# Engineering a nanobody against a putative dehydrogenase

A protein surface that mixes aromatic and aliphatic side chains with charged ones poses a chemical problem: a binder must cover the nonpolar groups without stranding the charges away from water or a partner. The target here, a putative dehydrogenase from Enterobacteriaceae, presented such a surface, formed by helices and a loop.

Target sequence, possibly a single domain: MCRSVMIKGLEALTTECLFAAREYGVEEEVLSSLHHSFPSLGWTGAFPDYLISRVAEHGIRRSEEMEEVVKTLRDVGSAGIMSEAIAKSQRQLPEQMAARSLSYSSLRRLTGKRWSRG

Starting nanobody: QVQLQESGGGLVQPGGSLRLSCSASGSNIFILVAGWYRQALGKQRELVANIKSNGTTNYIDSVKGRFTISRDNAKNMVYLQMNSLKPEDTAVYFCNAIIFRLGSSLTVEEYWGQGTQVTVSS

Co-folded model of the target and the binder:
């Protein structure tokens, strides 16, 4: 349970942080700063794409797991603020994909007919 | 707006090589999957190869071992290295991508390039 919060939290935080950094044009600076702080994780290599890809592939299931974690934390008197936010964040990208009848595993099949709107 | 721009097509002899490039322009994008389709004269457009954001690849059987797809996430570039080219590889090659865009709302959209001609002639 506690490890799950940390793993799923890292995925969610990375997704939110880097999409915001891209909006402001500072993603490279943010990734370099993270690399300086945590040099063994690969922040300037494949690690960010790996984390975001896990949200895209598994985020609905991860959101459901985090909803159960929130219930457990509330049973022991914790508000579960971070776990609730993680649950909401994890499902955003995969729900947008599902609305277009996409799953991450099926992305090898590219068709224009299913995705004509932005 | 996101635009895909291909380059690297041309005329080559059988057994030759070409490298196709696809650049995704636009701000605030994450490419979920990108790849190449081709359309030969009188035929339907077919998938050739694609690559997902986690690095996994897929190829049609007729190009396995000859073509290599790759991506440079920092530059939003996708490449198709085509070796041992055959006359049957002659086609217009189209870049295609499914892209997650962050703007005023989160969107997932499919984009196509305009195509680049590859001609393999003896």
């Amino acid at each position: 349970m506690c490890r799950s919060v940390m793993i799923k939290g890292l995925e969610a935080l990375t997704t939110e942080c880097l999409f915001a950094a891209r909006e402001y044009g500072v993603e490279e600076e943010v990734l370099s700063s993270l690399h300086h702080s945590f040099p063994s994780l690969g922040w300037t290599g494949a690690f960010p794409d790996y984390l975001i890809s896990r949200v895209a592939e598994h985020g609905i299931r991860r959101s459901e797991e985090m909803e159960e974690v929130v219930k457990t934390l509330r049973d022991v008197g914790s508000a579960g603020i971070m776990s609730e936010a993680i649950a909401k964040s994890q499902r955003q990208l995969p729900e947008q994909m599902a609305a277009r009848s996409l799953s991450y595993s099926s992305l090898r099949r590219l068709t224009g007919k299913r995705w004509s709107r932005g | 707006q996101v635009q895909l721009q291909e380059s690297g097509g041309g005329l080559v002899q059988p057994g030759g090589s070409l490298r196709l490039s696809c650049s995704a322009s636009g701000s605030n994008i994450f490419i979920l999957v990108a790849g190449w389709y081709r359309q030969a004269l009188g035929k339907q457009r077919e998938l050739v190869a694609n690559i997902k954001s986690n690095g996994t690849t897929n190829y049609i059987d007729s190009v396995k071992g000859r073509f290599t797809i790759s991506r440079d996430n920092a530059k939003n570039m996708v490449y198709l290295q085509m070796n041992s080219l055959k006359p049957e590889d002659t086609a217009v090659y189209f870049c295609n991508a499914i892209i997650f865009r962050l703007g005023s709302s989160l969107t997932v959209e499919e984009y196509w390039g305009q195509g680049t001609q590859v001609t393999v002639s003896s």

All structures and binding effects described here were computed rather than measured. Numbering runs sequentially along each chain, not by an antibody scheme, and "position" always refers to the binder. Each mutant was compared with the reference, the best design so far, beginning with the starting nanobody.

1. Changing I to E at position 29 and N to W at position 96 was predicted to be very harmful. Binder I29, in CDR1, had made a backbone hydrogen bond to target R22, and binder N96, in CDR3, had rested against target L110. Tryptophan may have been too bulky there, but no reliable binding arrangement emerged.

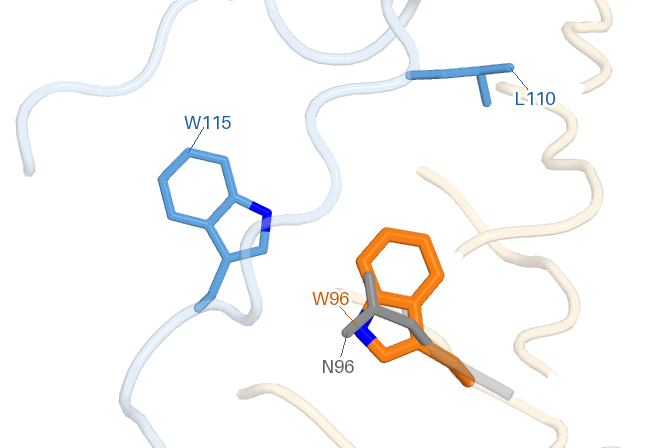
N to W at position 96 near target L110 and W115, with the old side chain gray, the new one orange and target residues blue. The close-ups each come from a single predicted structure, whose polar contacts are dashed; a bond that most other predictions lack is treated as absent in the text.

2. L to F at position 32, with N to Y at position 50, was predicted to be very harmful. The leucine had contacted target M97, and the CDR2 asparagine had hydrogen-bonded to the backbone of target R108. Two rings perhaps crowded these sites, although their placement was uncertain.

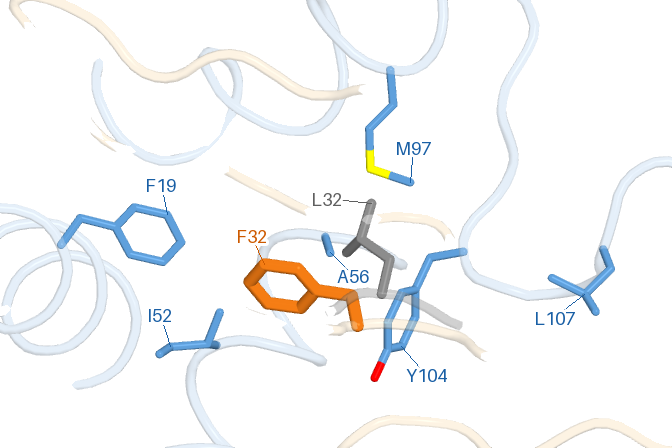
L to F at position 32, among target F19, M97 and Y104.

3. For F to V at position 30 and F to M at position 100, the predicted effect was severely harmful. Both phenylalanines had touched target F19, so lost aromatic packing was a possible cause. The new contacts could not be established.

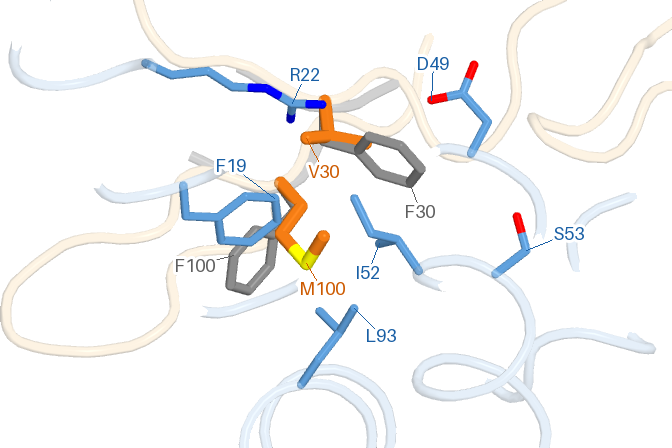
F to V at position 30 and F to M at position 100, overlaid on the reference pose near target F19, I52 and L93.

4. I to W at position 29 and N to V at position 58 were together predicted to be harmful. The original residues had offered only a backbone bond to target R22 and a glancing contact with target R108. With no dependable model of the mutant complex, the contacts left the loss unexplained.

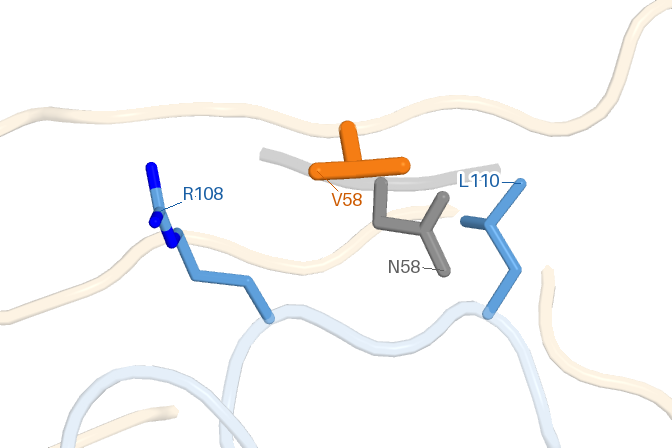
N to V at position 58, beside target R108 and L110.

5. Combining N to G at position 54 with N to F at position 96 was predicted to be very harmful. The asparagines had lain against target Y104 and L110, respectively. Glycine may have loosened CDR2, or phenylalanine may have fitted poorly; the binding geometry remained unresolved.

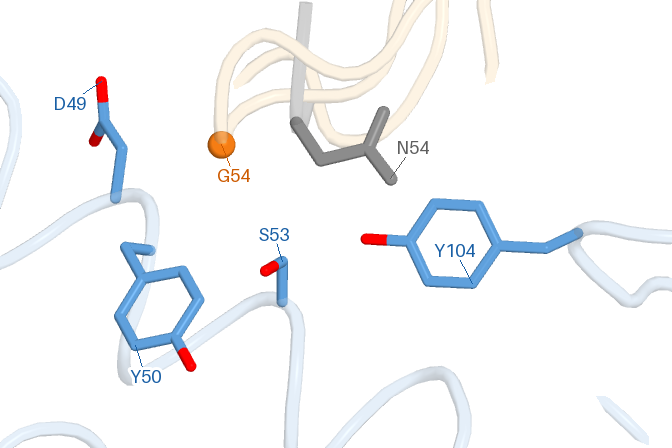
N to G at position 54, near target S53 and Y104.

6. The mutant with S to A at position 53 and L to P at position 102 was predicted to be severely harmed. Binder S53 had hydrogen-bonded to target S53 and Y104, while binder L102 had covered target F19. Removing a hydroxyl or constraining CDR3 could explain why no clear pose appeared.

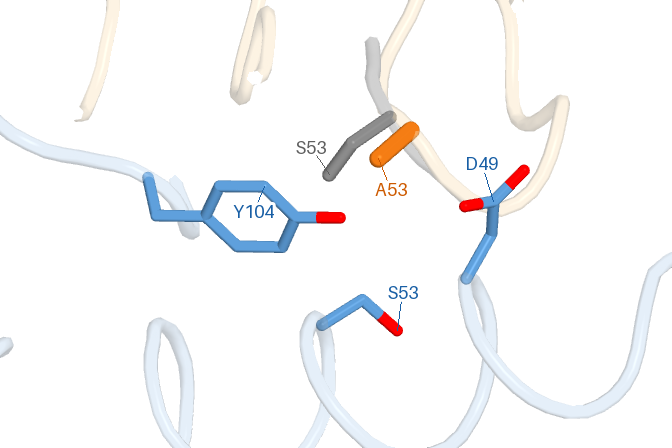
S to A at position 53, with target D49, S53 and Y104.

7. N to S at position 28, paired with N to D at position 54, was predicted to be very harmful. Binder N28 had hydrogen-bonded to target E23, and binder N54 had contacted target Y104. The new arrangement was uncertain, but a charge beside that ring may have been costly to bury.

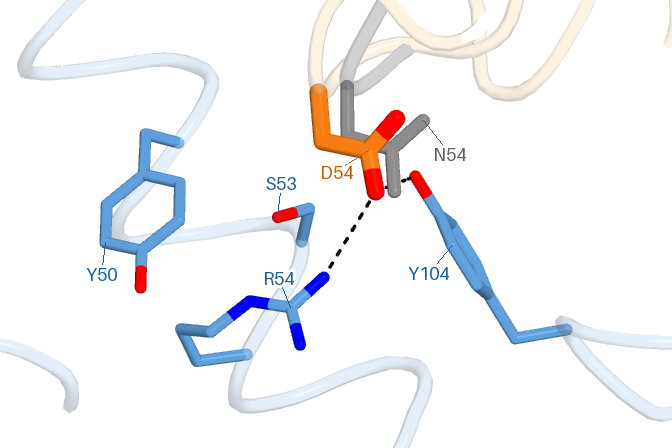
N to D at position 54, near target Y50, R54 and Y104.

8. Changing N to H at position 28 and F to N at position 100 was predicted to be very harmful. The phenylalanine had packed against target F19 and L93, nonpolar partners that probably suited an amide less well. No trustworthy pose showed what either replacement did.

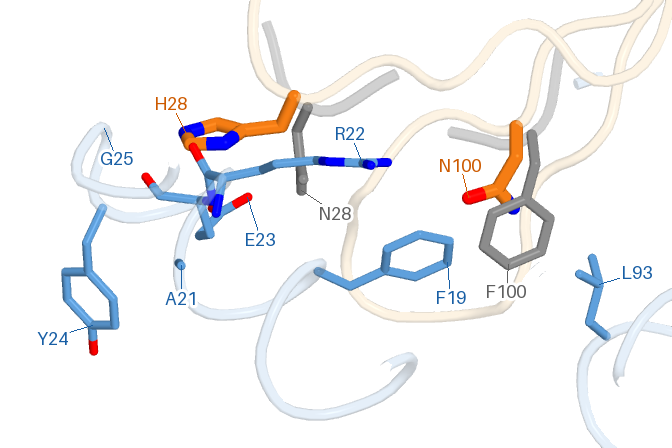
N to H at position 28 and F to N at position 100, overlaid on the reference pose near target F19, E23 and L93.

9. F to Y at position 30, with N to E at position 58, was predicted to be very helpful. Tyrosine preserved the ring's packing against target F19 and I52 and added a hydrogen bond to target D49, whose carboxylate suits a hydroxyl donor. Glutamate turned a marginal contact with target R108 into a salt bridge. Either could have driven the gain. CDR3 also reached target R22 and E23, while binder N28 lost its hydrogen bond and binder Y37 left target L110. This mutant became the reference.

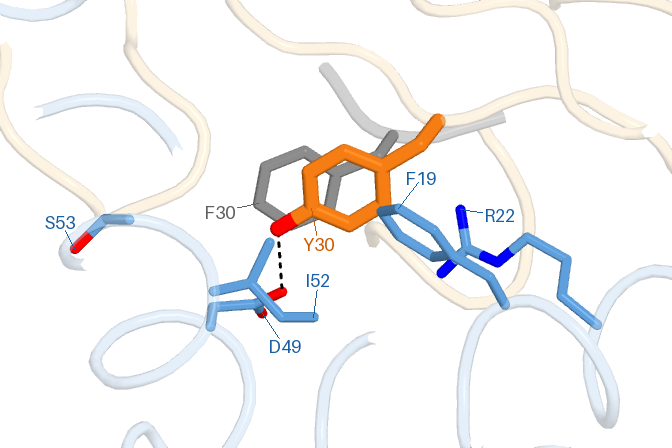
F to Y at position 30, among target F19, D49 and I52.

10. For S to R at position 53 and G to A at position 103, the predicted effect was very harmful. The serine had bonded twice to target Y104, and the glycine backbone to target E23. Both sites may have favored small residues, though the mutant could not be placed reliably.

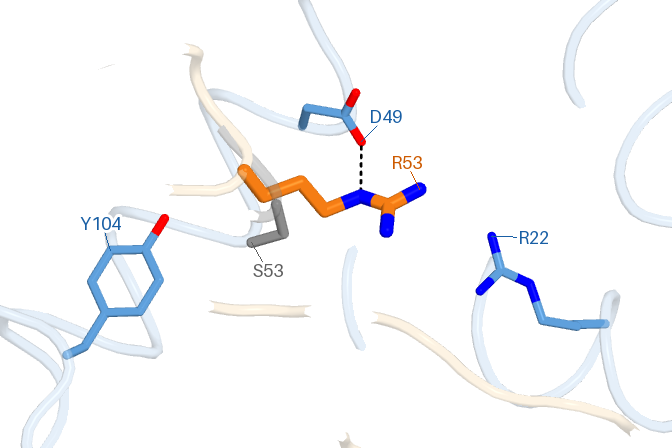
S to R at position 53, near target R22, D49 and Y104.

11. E to I at position 58 and L to N at position 102 were predicted to be severely harmful together. In a shifted pose, isoleucine touched target L107, and the salt bridge to target R108 was gone. Asparagine retained target F19 but lost target R22 and E23, plausibly weakening the hold of CDR3.

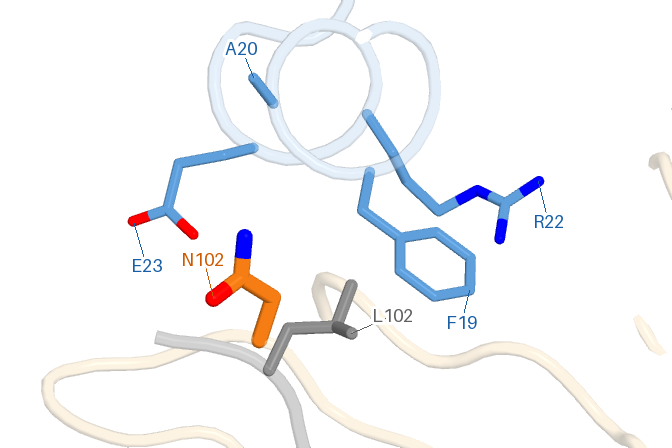
L to N at position 102, beside target F19, R22 and E23.

12. Pairing S to G at position 53 with E to F at position 58 was predicted to be very harmful. This removed both the hydroxyl that bonded to target Y104 and the charge that met target R108. Either loss could have mattered, and no convincing pose was found.

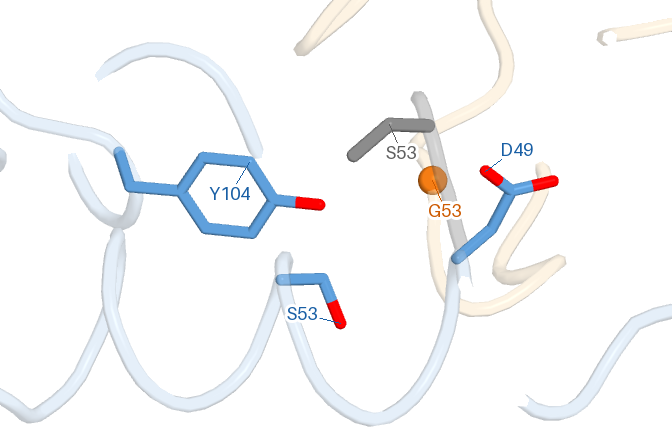
S to G at position 53, with target D49, S53 and Y104.

13. F to L at position 100, with E to D at position 109, was predicted to be harmless but brought no clear gain. Although the pose shifted, leucine still contacted target F19 and L93, and aspartate kept the salt bridge to target R100. Similar chemistry apparently sufficed. The reference was retained.

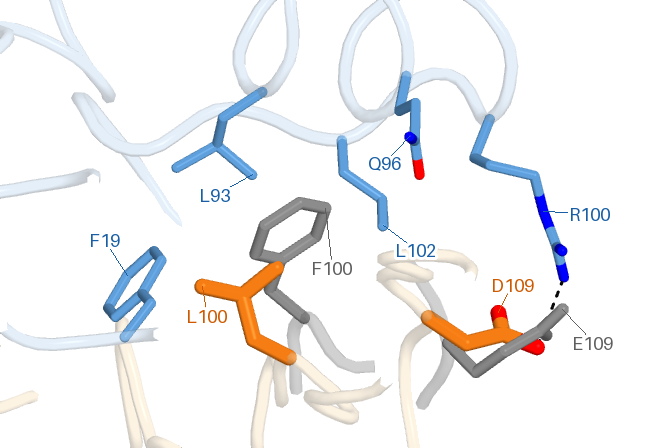
F to L at position 100 and E to D at position 109, near target F19, L93 and R100.

14. Changing N to K at position 28 and F to N at position 100 was predicted to be harmful. The binder shifted, with lysine maintaining the contact with target E23. The new asparagine only grazed target F19 and L93, suggesting that lost nonpolar packing contributed.

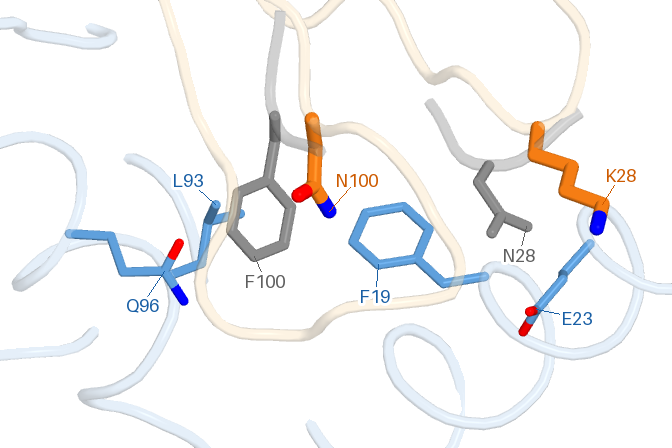
N to K at position 28 and F to N at position 100, near target F19, E23 and L93.

15. L to E at position 102, combined with E to W at position 110, was predicted to be very harmful. Binder E110 had merely brushed target R114, whereas binder L102 had lain across target F19, R22 and E23. Repulsion from target E23 was plausible, but the mutant's contacts were undetermined.

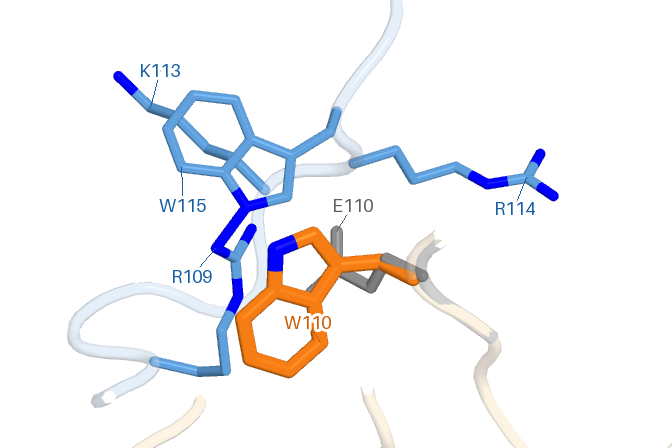
E to W at position 110, overlaid on the reference pose near target R114 and W115.

16. For I to Y at position 29 and Y to K at position 30, the predicted effect was severely harmful. Lysine might have paired with target D49, but probably could not replace a ring against target F19 and I52. No reliable pose showed whether position 29 kept its backbone bond.

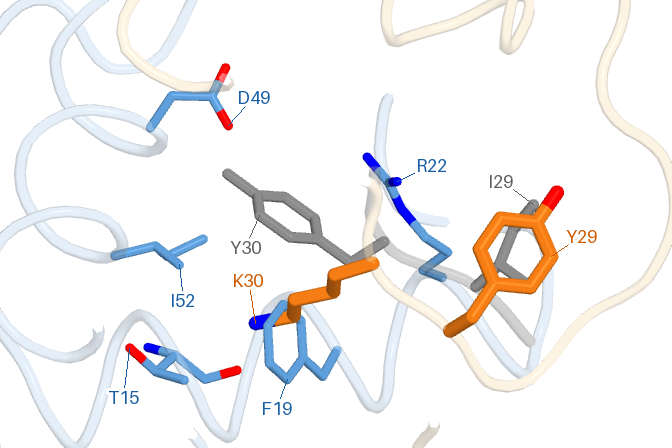
I to Y at position 29 and Y to K at position 30, overlaid on the reference pose near target F19, R22 and D49.

17. N to S at position 28, with F to V at position 100, was predicted to be helpful. Serine still touched target E23. Valine kept target L93 but gave up target F19 and Q96, while binder L106 gained contact with target F19, perhaps compensating. The same serine had appeared in mutant 7, showing how little a paired result says about one change. This mutant became the reference.

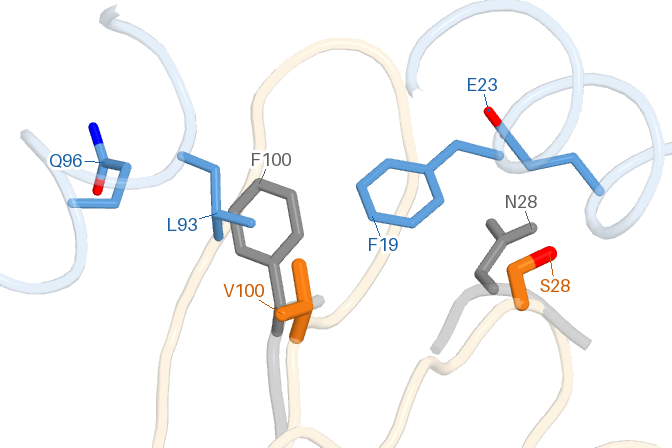
N to S at position 28 and F to V at position 100, near target F19, E23 and L93.

18. S to K at position 53 and E to T at position 58 were together predicted to be very harmful. Threonine touched target L107, whereas the glutamate had by now lacked a steady partner. Lysine kept only the backbone bond to target Y104 and engaged target D49 and I52, both of which binder Y30 lost as the pose shifted. Its new salt bridge to target D49 may thus have displaced better interactions.

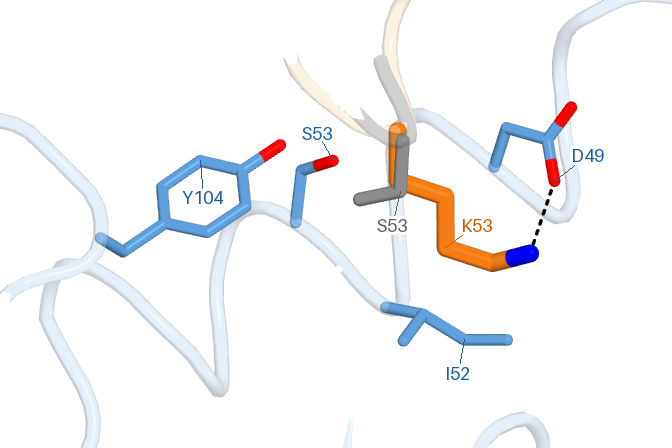
S to K at position 53, among target D49, I52 and Y104.

The best design overall was mutant 17, which carried binder S28, Y30, E58 and V100. Its interface was modelled with confidence, and it was predicted to be far better than the starting nanobody.

Final sequence: QVQLQESGGGLVQPGGSLRLSCSASGSSIYILVAGWYRQALGKQRELVANIKSNGTTEYIDSVKGRFTISRDNAKNMVYLQMNSLKPEDTAVYFCNAIIVRLGSSLTVEEYWGQGTQVTVSS

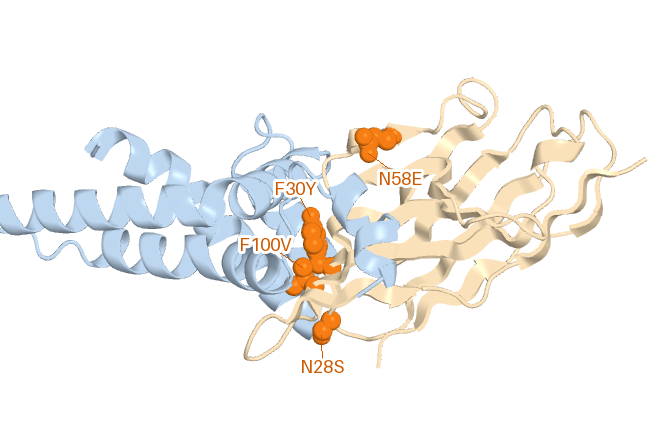
The final complex, with the target pale blue, the binder pale orange and side chains differing from the start as orange spheres.

For this target, the predictions favored tyrosine at position 30, joining a ring for target F19 and I52 to a hydroxyl for target D49. They favored nonpolar side chains at positions 32, 100, 102 and 106, around target F19, L93 and M97. Position 100 did not need a ring, since leucine and valine each served in suitable company. In CDR2, binder K52, S53 and N54 held target Y104 through hydrogen bonds. An acid at position 109 suited target R100, while the value of one at position 58 was less certain.

The predictions disfavored mutants that replaced binder S53 or N54, put polar residues at positions 100 or 102, removed the ring at position 30, or added rings at positions 29, 32, 50 or 96. Because every change was made in a pair, each of these preferences remained an inference.